Q: A loop proline stands out in the site on this target, an ABM domain-containing protein, alongside several leucines and lysines. What does a minibinder need to suit such a surface?

The target sequence is: MVIIHAYFHVRTDALEAFMEQTKPLIESSTAEPGNISYALYRDVDQPNVLIMVEEWKDEQAVAIHNETPHLLQFLHQTKPLLAKPIQLKKYTVQS

The starting binder, 85 residues long, is: MLTKKEREKKRFKRIFKKLAKKFDKEDQKEILKIGDEVLENVEDVSDSDMVLFQFRSQFAGELEFGMKATKILKKLIKEDKKEQQ

The predicted pose of the binder on its target:
């Protein structure tokens, strides 16, 4: 199992637009066969800081996700809404 | 003696220079700038897939250019890995 944490720092005036773009991303990503879960969380004390928490069956599932049109479209649409580059962490869970 | 992180940063700086040479002078500046940003923001530089993802995410505003540059970068990463064997 592979866990992905993607941190978003959204510009002050862009939060609503950013959150609208996450809806189709989550819907399409959850529908991917290799996805276990795909959920967005908001920092309660820093409302413009969000984390996408993703769980994938294996590294191949992550590689497929990274090439999907819905991820590429999301990255395209949200680039101007972010105050910082996306910060990404990957954790491999051994069983 | 260089740490593993320092060696991987040097490796990727070399790869980004090879990538930039595939493009005109104006695009070379942008590719090298993005390469430096990637190396500052990726937690594990030794993970080539993470470097590739971060590089791709920086070009989201120029989709076709970013997709072309990322495809070439993926090829250059593979070629560099073979040369180190």
């Amino acid at each position: 199992m592979v866990i992905i944490h993607a941190y978003f720092h959204v510009r002050t005036d862009a939060l609503e637009a950013f959150m609208e773009q996450t809806k189709p991303l989550i819907e399409s990503s959850t529908a991917e066969p290799g996805n276990i879960s795909y959920a967005l969380y908001r920092d309660v004390d820093q409302p413009n800081v969000l984390i996408m928490v993703e769980e994938w069956k294996d590294e191949q599932a992550v590689a497929i996700h990274n090439e999907t049109p819905h991820l590429l479209q999301f990255l395209h649409q949200t680039k101007p809404l972010l105050a910082k580059p996306i910060q990404l962490k990957k954790y491999t869970v051994q069983s | 003696m260089l740490t593993k992180k320092e060696r991987e940063k040097k490796r990727f700086k070399r790869i980004f220079k090879k990538l930039a040479k595939k493009f005109d002078k104006e695009d070379q500046k942008e590719i090298l700038k993005i390469g430096d940003e990637v190396l500052e923001n990726v937690e594990d530089v030794s993970d080539s897939d993470m470097v590739l993802f971060q590089f791709r995410s920086q070009f989201a505003g120029e989709l076709e250019f970013g997709m072309k540059a990322t495809k070439i970068l993926k090829k250059l990463i593979k070629e560099d890995k073979k040369e180190q064997q």

A: The structures and binding effects here all come from computation, and none is an experimental observation. The binder starts with its third helix against the target, assisted by the preceding loop. Each mutant is made from the incumbent, the best design so far, and compared with it.

Q: How does Glu43Ala/Phe53Ser/Gly61Pro fare?

A: It ranks lower. In the incumbent, Glu43 rests against the target's Lys89, Phe53 meets its Asn66 and Leu88, and Gly61 grazes its His76. The mutant cannot be placed reliably, so its contacts are unknown. Serine gives up a large nonpolar ring and proline restricts the backbone, but no swap can be blamed individually.

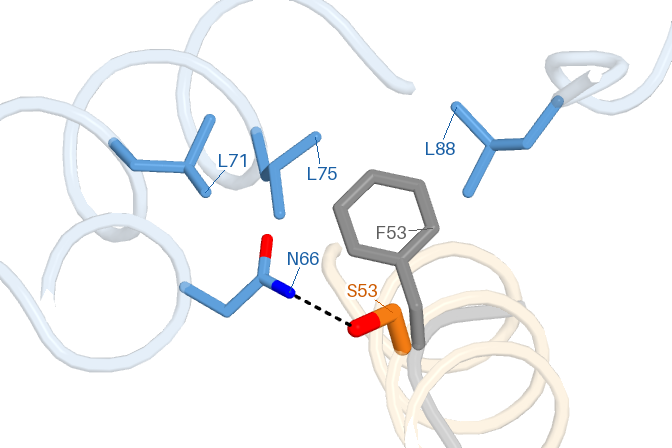
Phe53Ser, with the old side chain in gray, the new one in orange, and target Asn66, Leu71, Leu75 and Leu88 in blue. These views use one predicted model apiece and draw its polar contacts as dashes; some don't hold up in repeat predictions, and the text doesn't count them.

Q: What about Asn41Gly/Glu43Arg/Met50Leu?

A: That combination is computed to be unfavorable. Before the swaps, the loop residues Asn41 and Glu43 touch target Pro85 and Lys89 respectively, while Met50 lies along the target strand from Leu88 to Lys90. No dependable arrangement emerges afterward, though arginine near a lysine could be repelled.

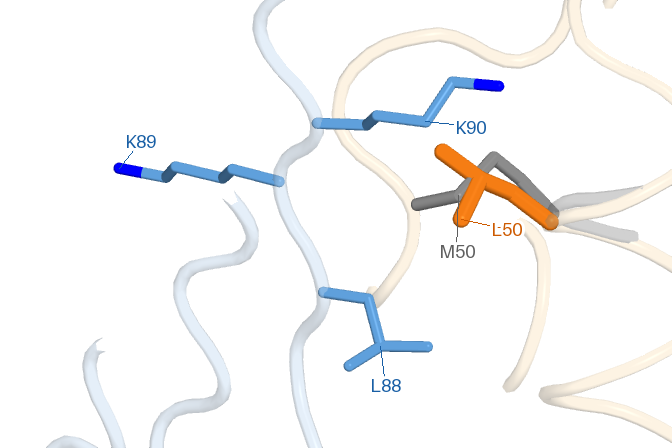
Met50Leu beside target Leu88, Lys89 and Lys90.

Q: And Gly61Val alone, in the loop after the third helix?

A: It is predicted to impair binding. Glycine only brushes target His76, and where the valine mutant sits is uncertain. This short loop may need glycine's backbone freedom, or may lack room for a branched side chain.

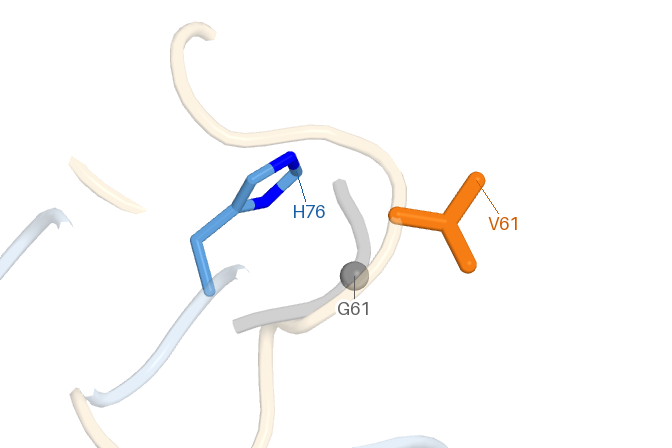
Gly61Val near target His76.

Q: What does Phe53Thr do on the third helix?

A: This mutant is predicted to bind more weakly. The ring that lies against target Asn66 and Leu88 is gone, and the complex becomes poorly defined. Threonine is probably too short and polar to cover that surface.

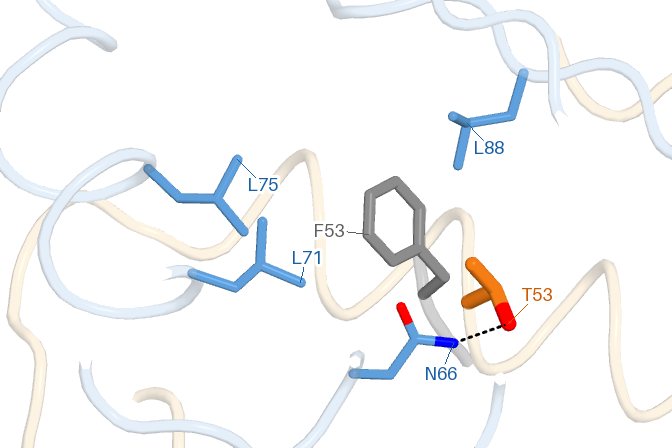
Phe53Thr among target Asn66, Leu71, Leu75 and Leu88.

Q: Where does Glu43Met/Gln58Lys/Lys74Arg land?

A: It ranks lower than the incumbent. The original residues touch target Lys89, Pro85 and, faintly, Glu67, in that order, and their replacements cannot be located with confidence. Removing an acid and adding a base may be a poor match for a lysine-bearing site.

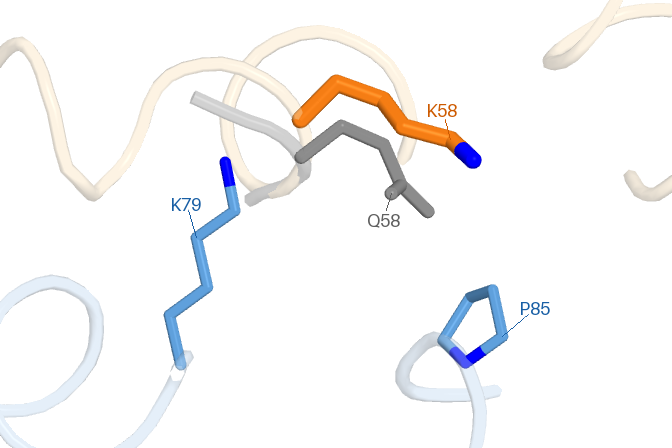
Gln58Lys with target Lys79 and Pro85.

Q: How about Glu43Ala/Arg56His/Gly61Arg?

A: These swaps are computed to be unfavorable. Arg56, on the third helix, hydrogen-bonds to the backbone of target Asn66 and leans on target Leu72, a reach histidine may not match. The residues next to target Lys89 and His76 change too, and without a trustworthy complex the cause stays open.

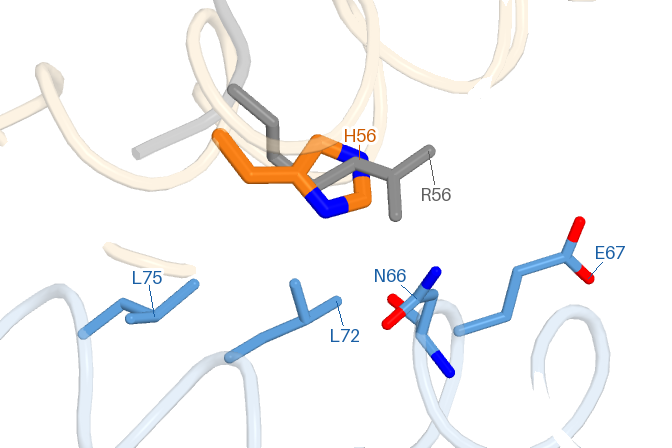
Arg56His facing target Asn66, Glu67, Leu72 and Leu75.

Q: What happens with Phe53Met/Arg56Phe/Lys74Arg?

A: It ranks about the same, so the incumbent stays. Met53 keeps target Leu88 and trades Asn66 for Leu71. Phe56 loses the hydrogen bond but covers target Leu72 and Leu75, while Arg74 forms a salt bridge with target Glu67. The backbone hydrogen bond to target His76 passes from Ala60 to Gly61, and Gln58 gains one to target Lys79. Gains and losses plausibly cancel.

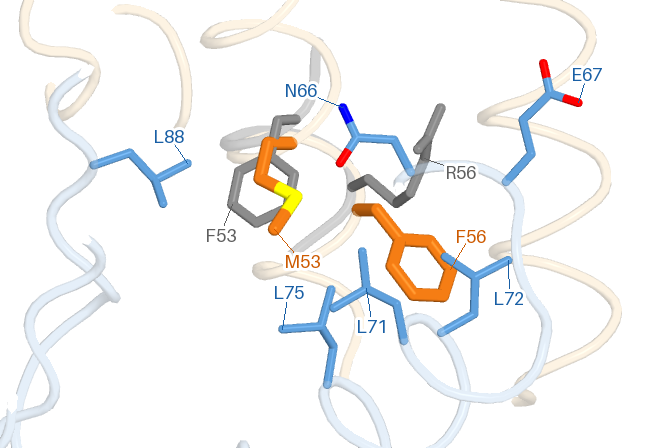
Phe53Met/Arg56Phe with target Asn66, Glu67, Leu71, Leu72, Leu75 and Leu88.

Q: And Phe53Glu/Gln54Phe/Ala60Glu, all on the third helix?

A: Binding is predicted to be weaker. In the incumbent, Gln54 hydrogen-bonds to the backbone of target Ile86, Ala60 nestles against target Leu75, His76 and Lys79, and Phe53 touches target Leu88. The new geometry is unresolved, but acids beside leucines would probably shed water with little in return.

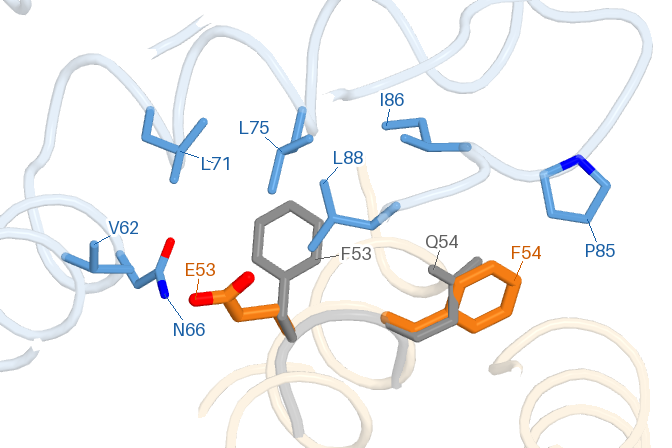
Phe53Glu/Gln54Phe laid onto the earlier design's pose, with target residues including Asn66, Leu75, Ile86 and Leu88.

Q: What is the effect of Gln58Leu, near the end of that helix?

A: It is predicted to improve binding, and the mutant becomes the incumbent. Leucine rests on target Pro85 just as glutamine does, although Ala60 loses its contact with target Lys79. A nonpolar side chain is likely the better partner for proline's hydrocarbon ring.

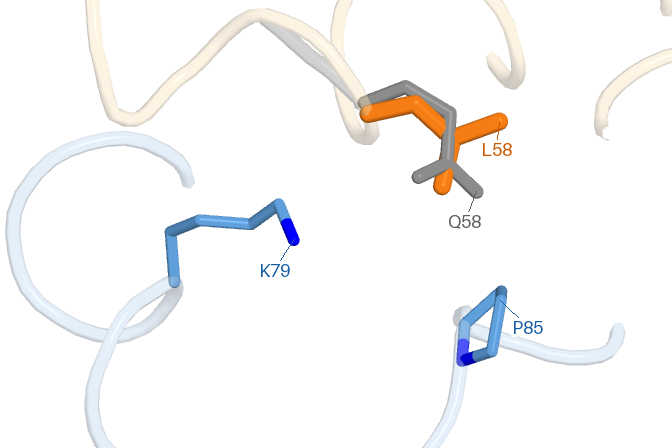
Gln58Leu beside target Lys79 and Pro85.

Q: With Leu58 in place, how does Asp47Arg/Gln54Glu/Ala60Glu do?

A: It ranks far lower. The loop residue Asp47 has a salt bridge with target Lys90, which arginine cannot make. Glutamate also lacks Gln54's amide donor, possibly needed at the target's Ile86 backbone, and may crowd target Leu75 where Ala60 fits. These are inferences, since the mutant has no reliable placement.

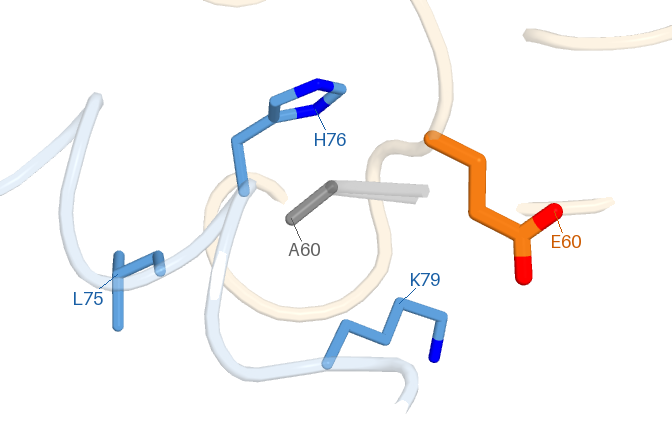
Ala60Glu against target Leu75, His76 and Lys79.

Q: What about Gln54Phe by itself?

A: That swap is computed to be strongly unfavorable, and it leaves the bound arrangement uncertain. Phenylalanine's side chain cannot reproduce glutamine's hydrogen bond to the backbone of target Ile86. The lost bond, the added bulk or both could be responsible.

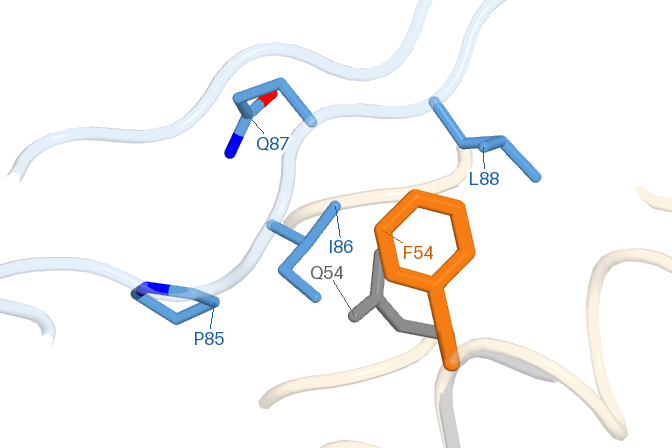
Gln54Phe superimposed on the earlier design's pose, near target Pro85, Ile86, Gln87 and Leu88.

Q: How does Glu43Asp/Met50Gly/Leu63Ile compare?

A: It is predicted to bind much more weakly. In this incumbent, Glu43 and Met50 only skim the target strand around Leu88, while Leu63, on the fourth helix, presses against target His76. The new contacts cannot be read. Glycine and beta-branched isoleucine may loosen their respective helices.

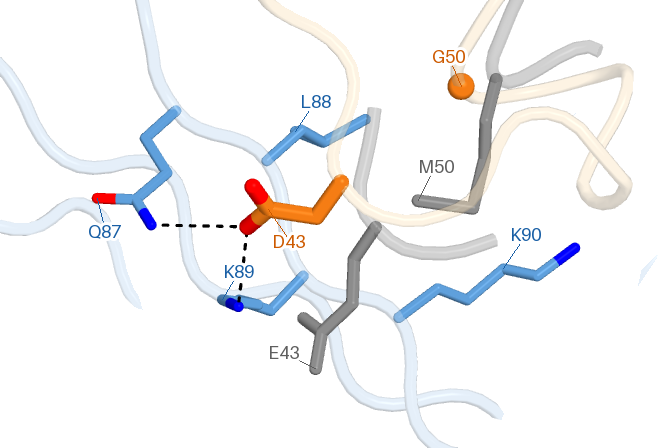
Glu43Asp/Met50Gly along target Gln87, Leu88, Lys89 and Lys90.

Q: And Met67Glu, on the binder's fourth helix?

A: This mutant ranks far higher and takes over as incumbent. Methionine has no consistent target contact, whereas glutamate lies against target Leu72. Its carbon stem may cover the leucine while its charged tip stays in water, though that contact hardly explains so large a gain.

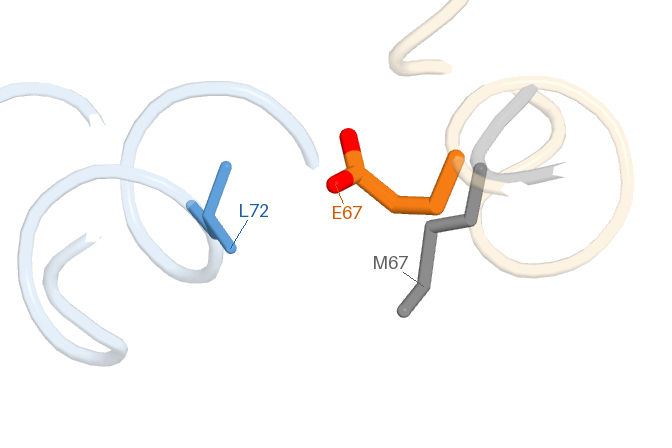
Binder Met67Glu next to target Leu72.

Q: What comes of Glu37Ala/Asn41Arg/Glu67Lys?

A: Together they are predicted to impair binding severely. Asn41 touches target Pro85, Glu37 grazes it from the second helix, and the binder's Glu67 meets target Leu72. No convincing complex appears for the mutant. Every swap makes the binder more positive, which may matter near the target's lysines.

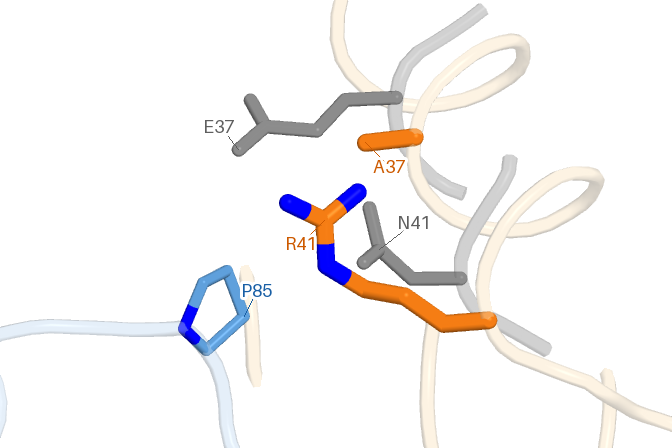
Glu37Ala/Asn41Arg around target Pro85.

Q: What about Leu58Gln/Leu63Pro/Lys74Arg?

A: It ranks far lower, with its position on the target unsettled. The incumbent has Leu58 on target Pro85, Leu63 on target His76, and Lys74 in a salt bridge with target Glu67. Glutamine reverses an earlier gain, and proline may distort the fourth helix, but their shares cannot be separated.

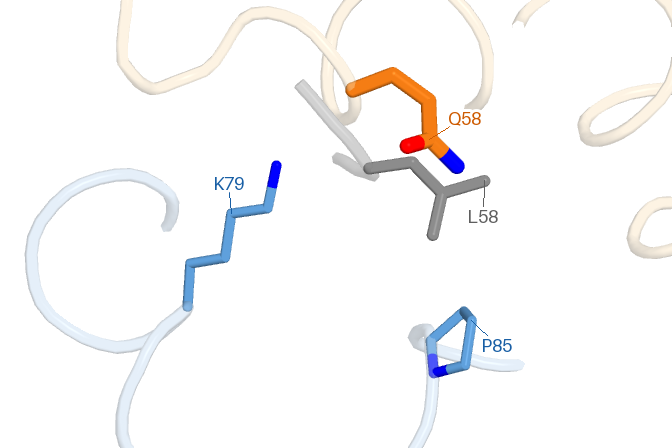
Leu58Gln near target Lys79 and Pro85.

Q: How does Arg56Lys fare?

A: It is predicted to bind much more weakly. Both residues hydrogen-bond to the backbone of target Asn66 and form a salt bridge with target Glu67. Packing shifts from target Leu75 to Leu72, and binder Glu37 settles onto target Pro85. Those differences do not explain the size of the drop, but positive charge alone seems insufficient.

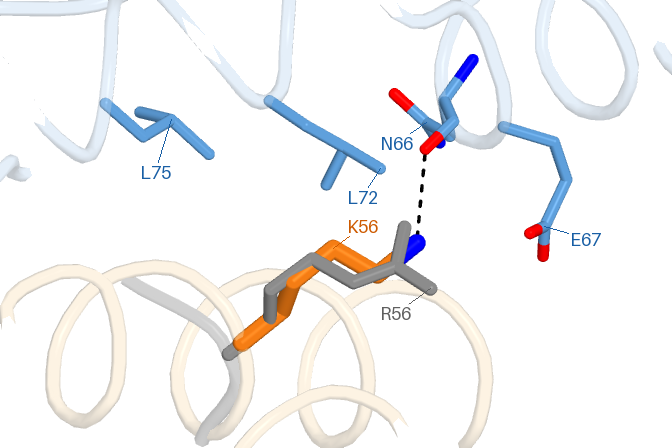
Arg56Lys with target Asn66, Glu67, Leu72 and Leu75.

Q: What does Val38Ala/Phe59Ile/Glu83Lys do?

A: It is computed to be favorable, and all three swaps carry forward. They sit on the second, third and fourth helices, with no lasting target contact before or after. The contacts therefore offer no explanation, though an effect on the binder's own packing is possible.

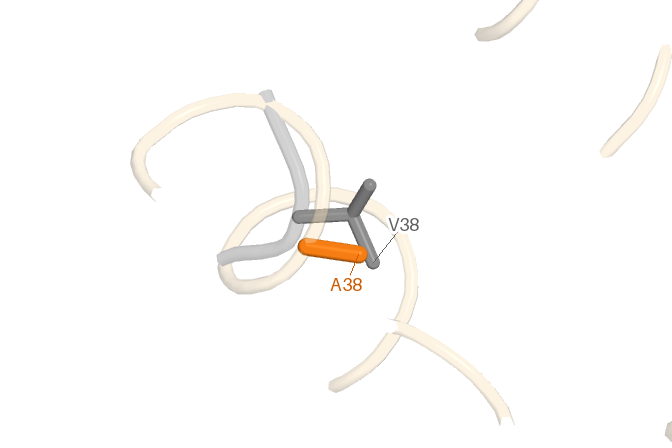
Val38Ala, with no target residue close enough to be drawn.

Q: And Lys22His/Asp49Ser/Met50Gln?

A: This mutant is predicted to bind more tightly and becomes the incumbent. Ser49, early in the third helix, hydrogen-bonds to target Lys90, where aspartate has no stable contact. Met50's packing against target Leu88 gives way to glutamine's light touch on Leu88 and Lys90. Position 22, on the first helix, stays out of the interface. The new bond may help, but no mutant isolates it.

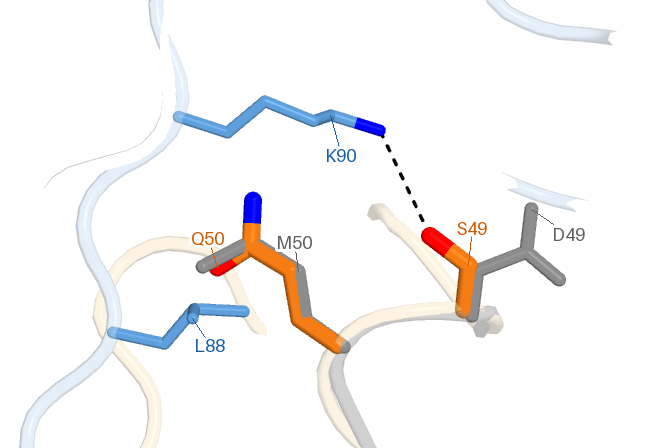
Asp49Ser/Met50Gln beside target Leu88 and Lys90.

Q: Where does Phe53Leu land?

A: It ranks lower, so phenylalanine stays. The ring here spans target Leu75, Ile86 and Leu88, whereas leucine reaches target Asn66 and Leu88. Ser49 also loses its bond to target Lys90, although Glu37 gains contact with target Pro85. Leucine probably fills this nonpolar patch less completely.

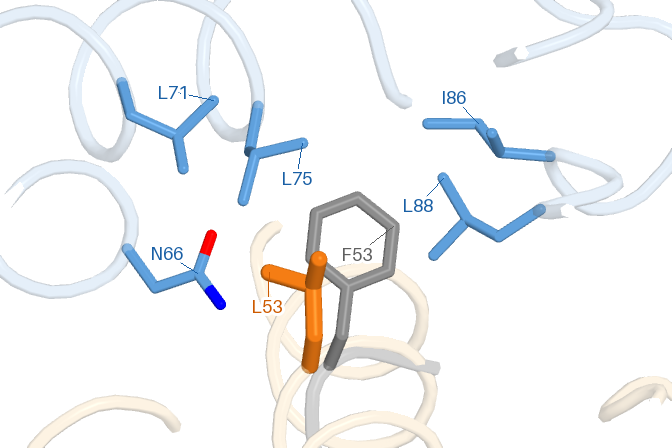
Phe53Leu among target Asn66, Leu71, Leu75, Ile86 and Leu88.

Q: Which design is best overall?

A: The one carrying Lys22His/Val38Ala/Asp49Ser/Met50Gln/Gln58Leu/Phe59Ile/Met67Glu/Glu83Lys. It ranks far higher than the start, and its interface is predicted with confidence.

Its sequence is: MLTKKEREKKRFKRIFKKLAKHFDKEDQKEILKIGDEALENVEDVSDSSQVLFQFRSLIAGELEFGEKATKILKKLIKEDKKKQQ

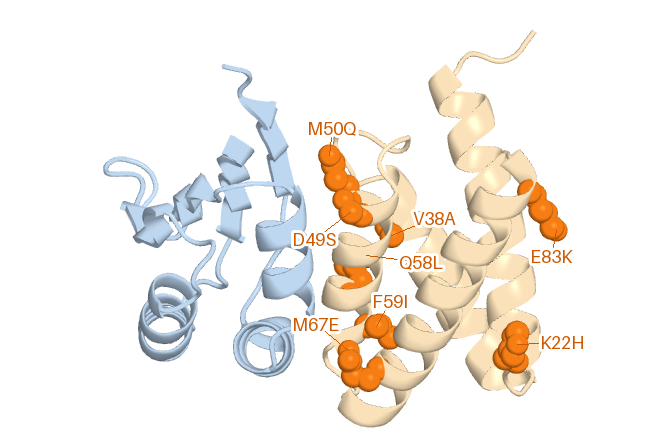
The whole final complex, with the target in pale blue, the binder in pale orange, and side chains that differ from the start as orange spheres.

Q: So what does this target want from a binder?

A: The predictions favor a helix that covers nonpolar surface while hydrogen-bonding to the target's backbone. Binder position 53 suits a large hydrophobic side chain over target Leu75, Ile86 and Leu88. Phenylalanine outranks leucine and threonine, and methionine is tolerated in combination with other swaps. Leucine at 58 suits target Pro85, and glutamine at 54 bonds to the target's Ile86 backbone. Arginine at 56 reaches the target's Asn66 backbone, though phenylalanine is tolerated in the same combination as Met53. Small Ala60 fits against target Leu75 and His76.

Around that core, the predictions favor glutamate at binder position 67, beside target Leu72. The best design also keeps Leu63 on target Leu72 and His76, Asn41 on target Pro85, and Glu43 on target Lys89. Polar partners complete the interface, with Asp47 and Ser49 meeting target Lys90 and Lys74 meeting target Glu67.

The clearest things to avoid, each computed to be unfavorable alone, are phenylalanine at 54, lysine at 56, threonine or leucine at 53, and valine at 61. Combined swaps argue more tentatively against acids at 53 and 60, glycine or proline within the contacting helices, and added positive charge in the loop facing the target's Pro85, Lys89 and Lys90.